Engineer: The target is SKP1-like protein 14 from Arabidopsis thaliana: MSSNKIVLSSSDGESFEVEEAVARKLKIVEHMIEDDCVVTEVPLQNVTGKILSIVVEYCKKHVVDEESDEFKTWDEEFMKKFDQPTVFQLLLAANYLNIKGLLDLSAQTVADRIKDKTPEEIREIFNIENDFTPEEEAAVRKENAWAFE

The starting minibinder is: RRRRERALRRLRAAAEAGDEDRMRDSLEEEAAKVDNPAAFVAAMVAQAARDKEYDVVKVLLLYLAQ

In silico complex, binder last:
Amino acid sequence: MSSNKIVLSSSDGESFEVEEAVARKLKIVEHMIEDDCVVTEVPLQNVTGKILSIVVEYCKKHVVDEESDEFKTWDEEFMKKFDQPTVFQLLLAANYLNIKGLLDLSAQTVADRIKDKTPEEIREIFNIENDFTPEEEAAVRKENAWAFE
Amino acid sequence: RRRRERALRRLRAAAEAGDEDRMRDSLEEEAAKVDNPAAFVAAMVAQAARDKEYDVVKVLLLYLAQ
């Protein structure tokens, strides 16, 4: 049991005061504490306050490292609250913060939601991460046109 | 299609060995051989998701996010 509090600050200026045990679930924070005995505030530049609040909720539930049917059920219900863009943002945040459990959970959630979708639908879901220029799109269409003509 | 099947086979072998670095390297190598890496990887995600190969899906999704 620890009375130490650590403040996690999001990229858009929101602050979350959490117990040290919870903050240690973020691997980057754990390493800072291990290397520097005085850690009170950690700015997280790649995570918005909306996403960080969700990350903190996950970490509070998982402050102990264990597997159980209760945690599995909780994880499934927890992820149902979030739409696909949010789950993808959680996947990115968990990767950045090195939270393996959340990363795996997020990836599984995405997979289960897209299992019946076509590759084209999947590309559309991730459209903002696929930065095709007009020239590249035109080249793809031109190459495909001869296959149909 | 033949390239997708080969890439998935390599990723599955690396995943079975627990070697995430090999998974990432294999994916980057295979994606470099195609004209549209995003479409290639999206087709792989679709297949891996249907097969519930979550470790493979994770690596593929992180690639798409880059």

Analyst: Every structure and outcome here comes from computation, not measurement.

Engineer: Should A15S be considered a gain-of-binding mutant?

Analyst: No, predicted binding is about the same. Neither alanine nor serine at this helix 1 position makes steady contact with the target, although the pose shifts. The starting design remains the baseline.

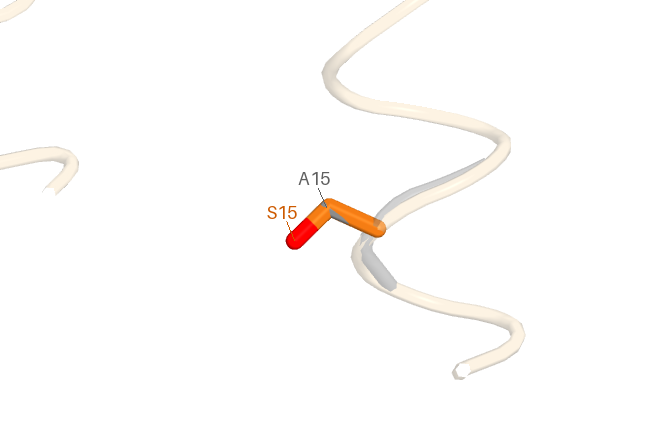
A15S, with the old side chain gray and the new one orange; target residues, blue in other close-ups, are too distant to appear. These views use one predicted model apiece and draw its polar contacts as dashes; only those that persist from model to model count as bonds in the text.

Engineer: What does A43L do to binding?

Analyst: It impairs predicted binding and is dropped. In helix 3, the alanine rests against target P119, whereas the leucine meets target A139 and V140 in a shifted pose. Binder A49 and R50 lose their packing on target I114 and K115, which may be the cost.

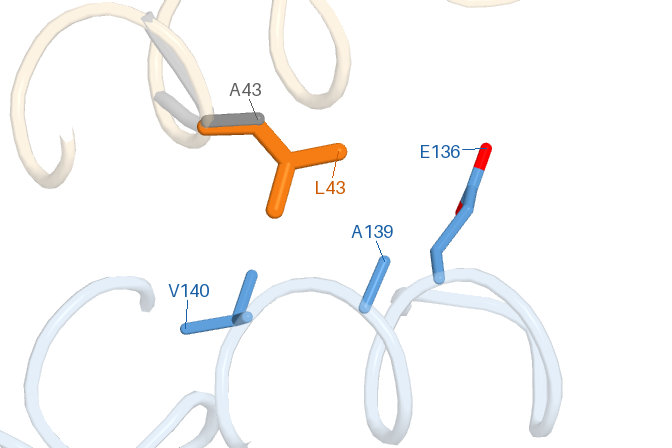
A43L with target E136, A139 and V140.

Engineer: Is combining L27I, A42L and A43L bad news for binding?

Analyst: Neither good nor bad, by prediction, so the baseline stays. Binder position 27 has no steady contact either way. Leucine at 42 keeps target I122 and R123 and adds F126, while position 43 trades target P119 for E143. Gains and losses may cancel.

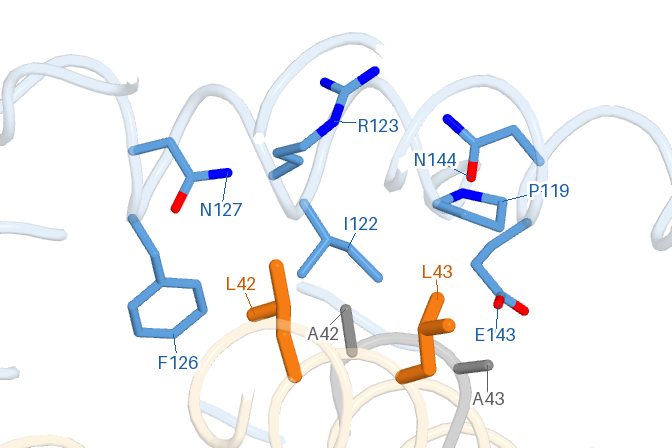
A42L and A43L with target P119, I122, R123, F126 and E143.

Engineer: If we swap in E20W, does the binder hold on any differently?

Analyst: Yes, its predicted hold weakens, so E20 stays. Neither side chain at this helix 2 site steadily touches the target. Binder L62 and A65 lose contact with target L91 and F88, but nothing local explains why.

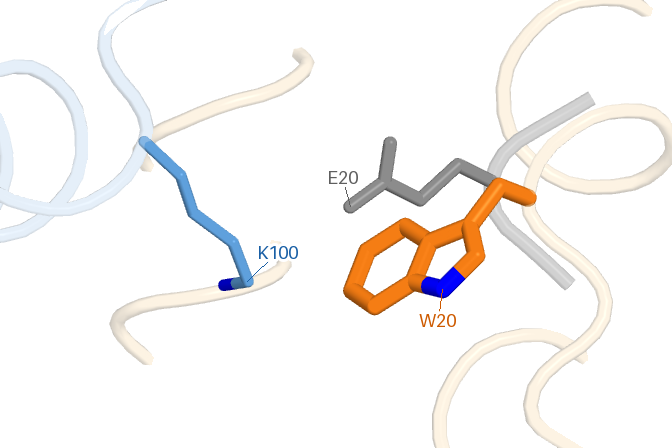
E20W with target K100.

Engineer: Does binding get worse or better with A39E, A43Y and A65S?

Analyst: Slightly worse in the prediction, and the set is dropped. Binder position 39 still only grazes target R123, while Y43 keeps target P119 and hydrogen-bonds to R123. In helix 4, S65 retains target L92 but loses F88. A polar hydroxyl may suit that hydrophobic patch poorly, though its effect is not isolated.

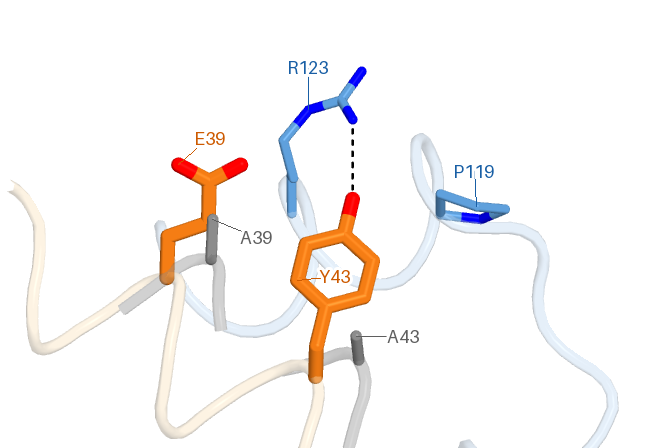
A43Y and A39E with target P119 and R123.

Engineer: Is the interaction likely to be reinforced by R50L, Y54E and A65L?

Analyst: No, it is predicted to be severely undermined, leaving the baseline unchanged. Originally, binder R50 lies against target K115, Y54 against target Q108 and A111 with a hydrogen bond to D112, and A65 against target F88 and L92. The mutant has no reliable pose, so contacts cannot apportion blame.

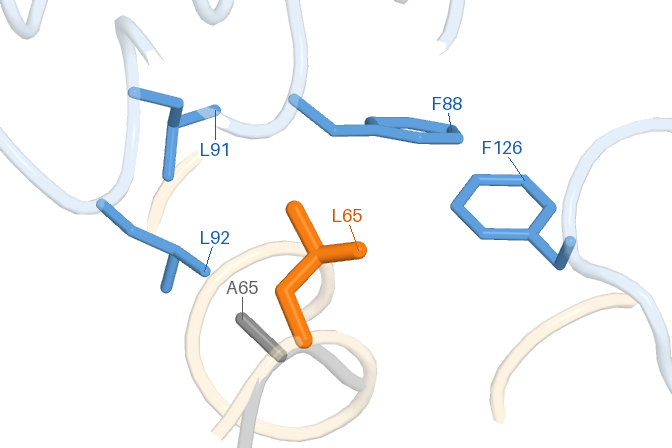
A65L with target F88, L91, L92 and F126.

Engineer: Does L61V count as a gain-of-binding mutant?

Analyst: No, it loses predicted binding, so L61 stays. This helix 4 leucine touches target L91, V110 and F126. Valine exchanges V110 for target F88 as the pose shifts, suggesting that the shorter side chain cannot fill the same hydrophobic space.

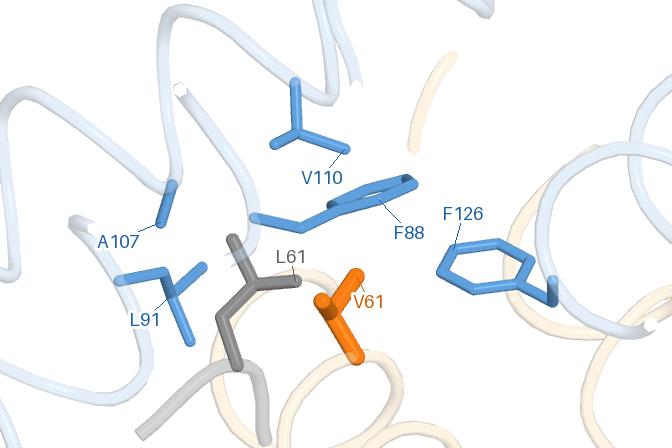
L61V with target F88, L91, V110 and F126.

Engineer: Explain what Y54K does to binding.

Analyst: It greatly impairs predicted binding, and no dependable pose emerges. Lysine presumably cannot reproduce the ring's packing on target Q108 and A111, even though its charge might seem to suit the tyrosine's hydrogen-bond partner, target D112. The baseline keeps Y54.

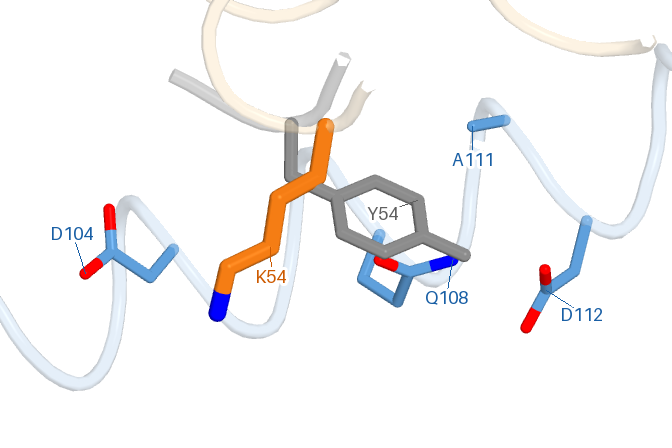
Y54K with target D104, Q108, A111 and D112.

Engineer: Are A46N and A65L together bad news?

Analyst: No, they are good news for predicted binding and form the new baseline. Binder A46 only skims the target, whereas N46 hydrogen-bonds to the backbone of target K117 and packs against I122. Leucine at 65 keeps target F88 and L92 and also reaches F126. Both plausibly fill space that alanine leaves empty, but neither can take sole credit.

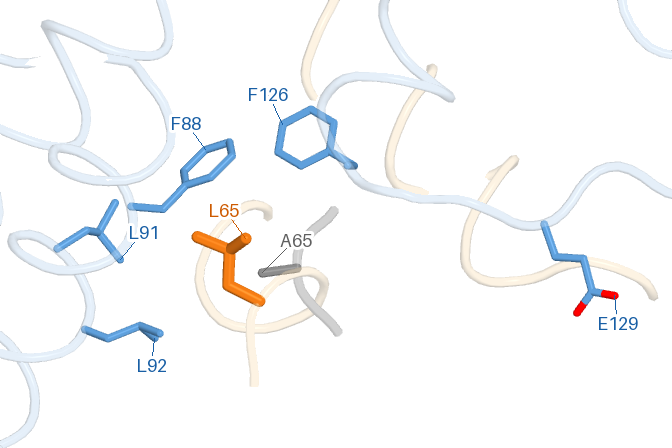
A65L with target F88, L91, L92 and F126.

Engineer: With A39E, A43L and V56I swapped in, does the hold change?

Analyst: Yes, the modelled hold is slightly better, and all three join the baseline. Binder position 39 goes from brushing target I128 to a salt bridge with R123, albeit near the like-charged target D131. Position 43, without a steady partner in the previous baseline, now meets target P119 and I122. Position 56 still has none. Since A43L alone hurts the starting design, its effect seems to depend on context.

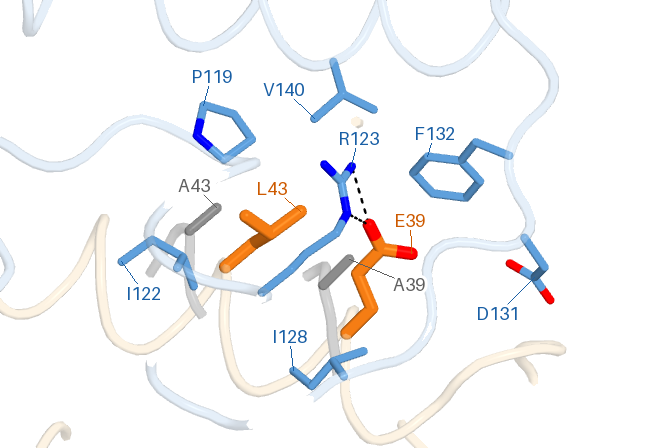
A39E and A43L with target P119, I122, R123 and D131.

Engineer: Is binding worse or better with V45Y, L61F and Q66Y?

Analyst: Far worse, as computed, so none is kept. In the baseline, binder V45 touches target I114, L61 nestles among target L91, A107, V110 and F126, and the terminal Q66 hardly reaches target L92 and N95. Aromatic rings may overcrowd this surface, but there is no trustworthy pose to confirm that.

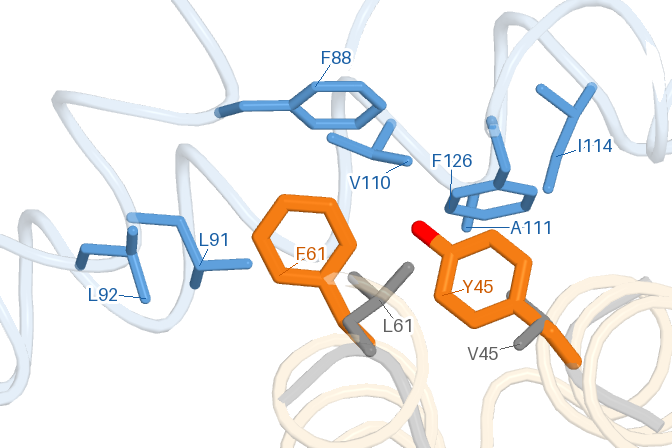
L61F and V45Y with target L91, V110, I114 and F126.

Engineer: Are N36H and Y54E likely to reinforce the interaction?

Analyst: No, they are expected to undermine it, and both are dropped. Binder loop position 36 trades a hydrogen bond to the backbone of target E129 for one to D131, plus packing on F132. Glutamate at 54 loses target A111 and D112 and scarcely touches Q108. Given Y54K, losing the tyrosine is the likelier cause.

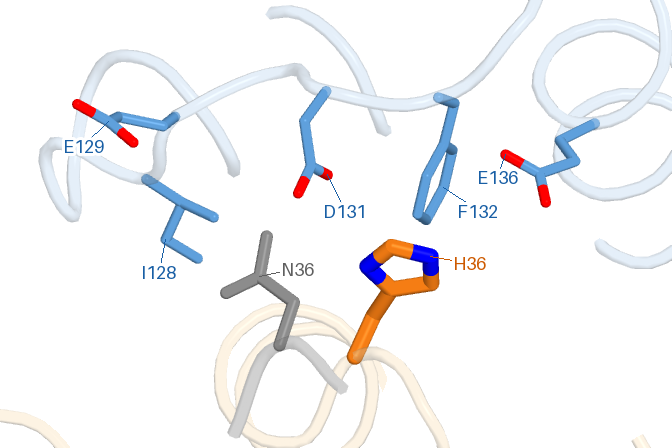
N36H with target E129, D131 and F132.

Engineer: Should V45L with A49W be considered a gain of binding?

Analyst: No, it is a large predicted loss, so the baseline stands. In helix 3, L45 keeps target I114 and adds F126, while W49 keeps target A111 and K115 and adds a hydrogen bond to D112. Those gains do not explain the result. Binder L43 and N46 both leave target I122, so the extra bulk may disturb how the helix sits.

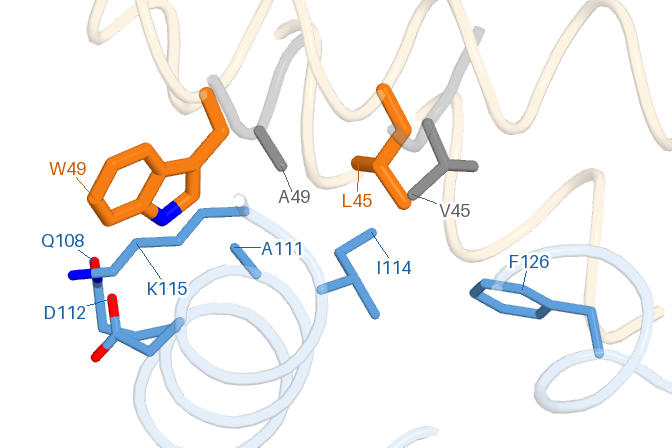
A49W and V45L with target A111, D112, I114, K115 and F126.

Engineer: What effect does E39K have on binding?

Analyst: It leaves predicted binding about unchanged, so E39 stays. Glutamate pairs with target R123 and sits near the like-charged D131, while lysine does the reverse. Each apparently gets one attraction and one repulsion.

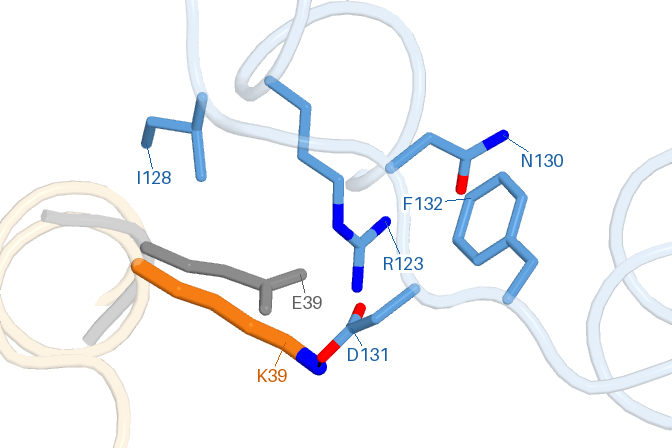
E39K with target R123 and D131.

Engineer: Is N46L bad news for the binder?

Analyst: No, it is mildly good news for predicted binding and enters the baseline. Leucine keeps the asparagine's contact with target I122 and adds K115. Binder A49 regains target I114, though some neighbouring packing is lost. Nonpolar contact seems to serve position 46 at least as well as a polar group.

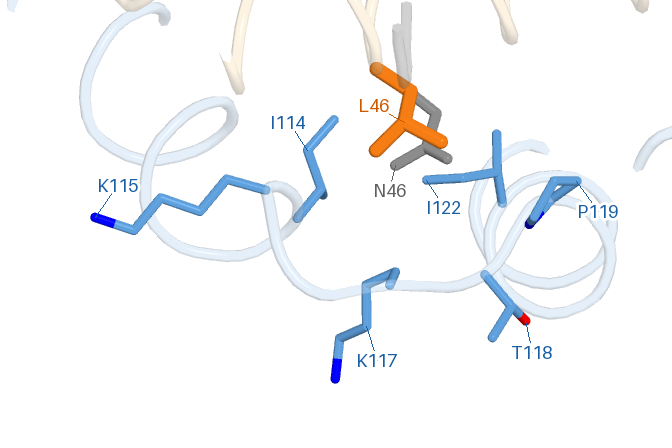
N46L with target I114, K115, K117 and I122.

Engineer: If we swap in E39D and L43A, is the hold any different?

Analyst: Not really, it is predicted to be much as before, and the baseline is retained. Aspartate preserves the salt bridge to target R123 without the glutamate's packing on I128. Binder position 43 exchanges target P119 and W146 for F148. Both sites appear to tolerate shorter side chains here.

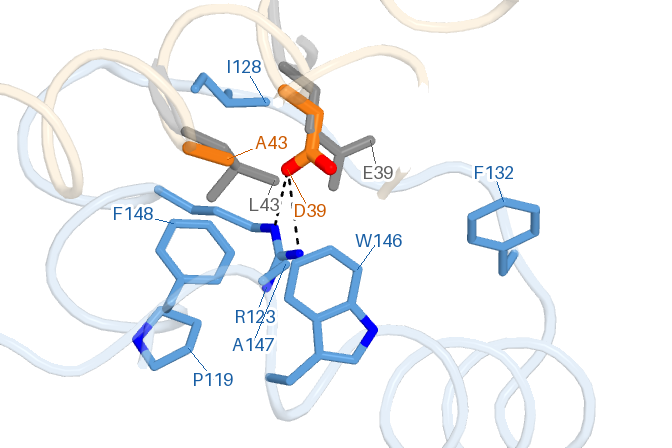
E39D and L43A with target P119, R123, I128, W146 and F148.

Engineer: Which design ranks best overall?

Analyst: The one with the substitutions A39E, A43L, A46L, V56I and A65L. Its predicted binding is far better than the starting design's, and its interface is modelled with confidence: RRRRERALRRLRAAAEAGDEDRMRDSLEEEAAKVDNPAEFVALMVLQAARDKEYDIVKVLLLYLLQ

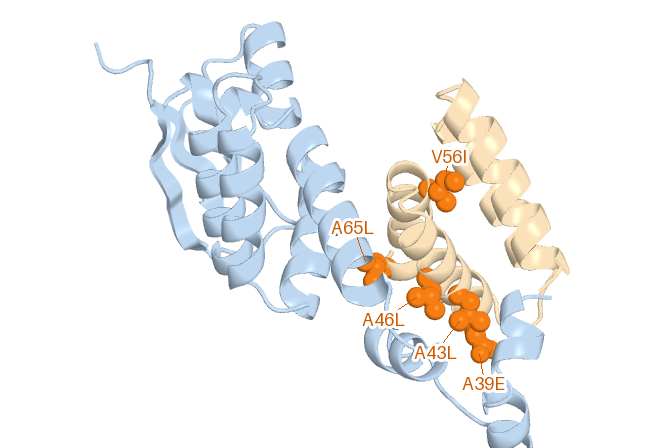
The final complex, with the target pale blue, the binder pale orange and side chains that differ from the start as orange spheres.

Engineer: What does this target want from a binder?

Analyst: The predictions favor a mostly hydrophobic face on binder helices 3 and 4. Leucines at 61, 62, 64 and 65 cover the target patch around F88, L91, L92, V110 and F126. Tyrosine at 54 supplies both ring packing and a hydrogen bond to target D112. Binder V45, L46 and the small A49 fit along target A111, I114, K115 and I122. Among polar contacts, binder R50 bonds to the target backbone and binder K58 pairs with target D104. Position 39 accepts either charge, while the preference at 43 depends on context.

They disfavor a charged replacement for binder Y54, shortening L61 to valine and, for unclear reasons, tryptophan at 20. Aromatic bulk at 45, 49, 61 or 66 and serine at 65 also warrant caution, though that evidence comes only from combined substitutions.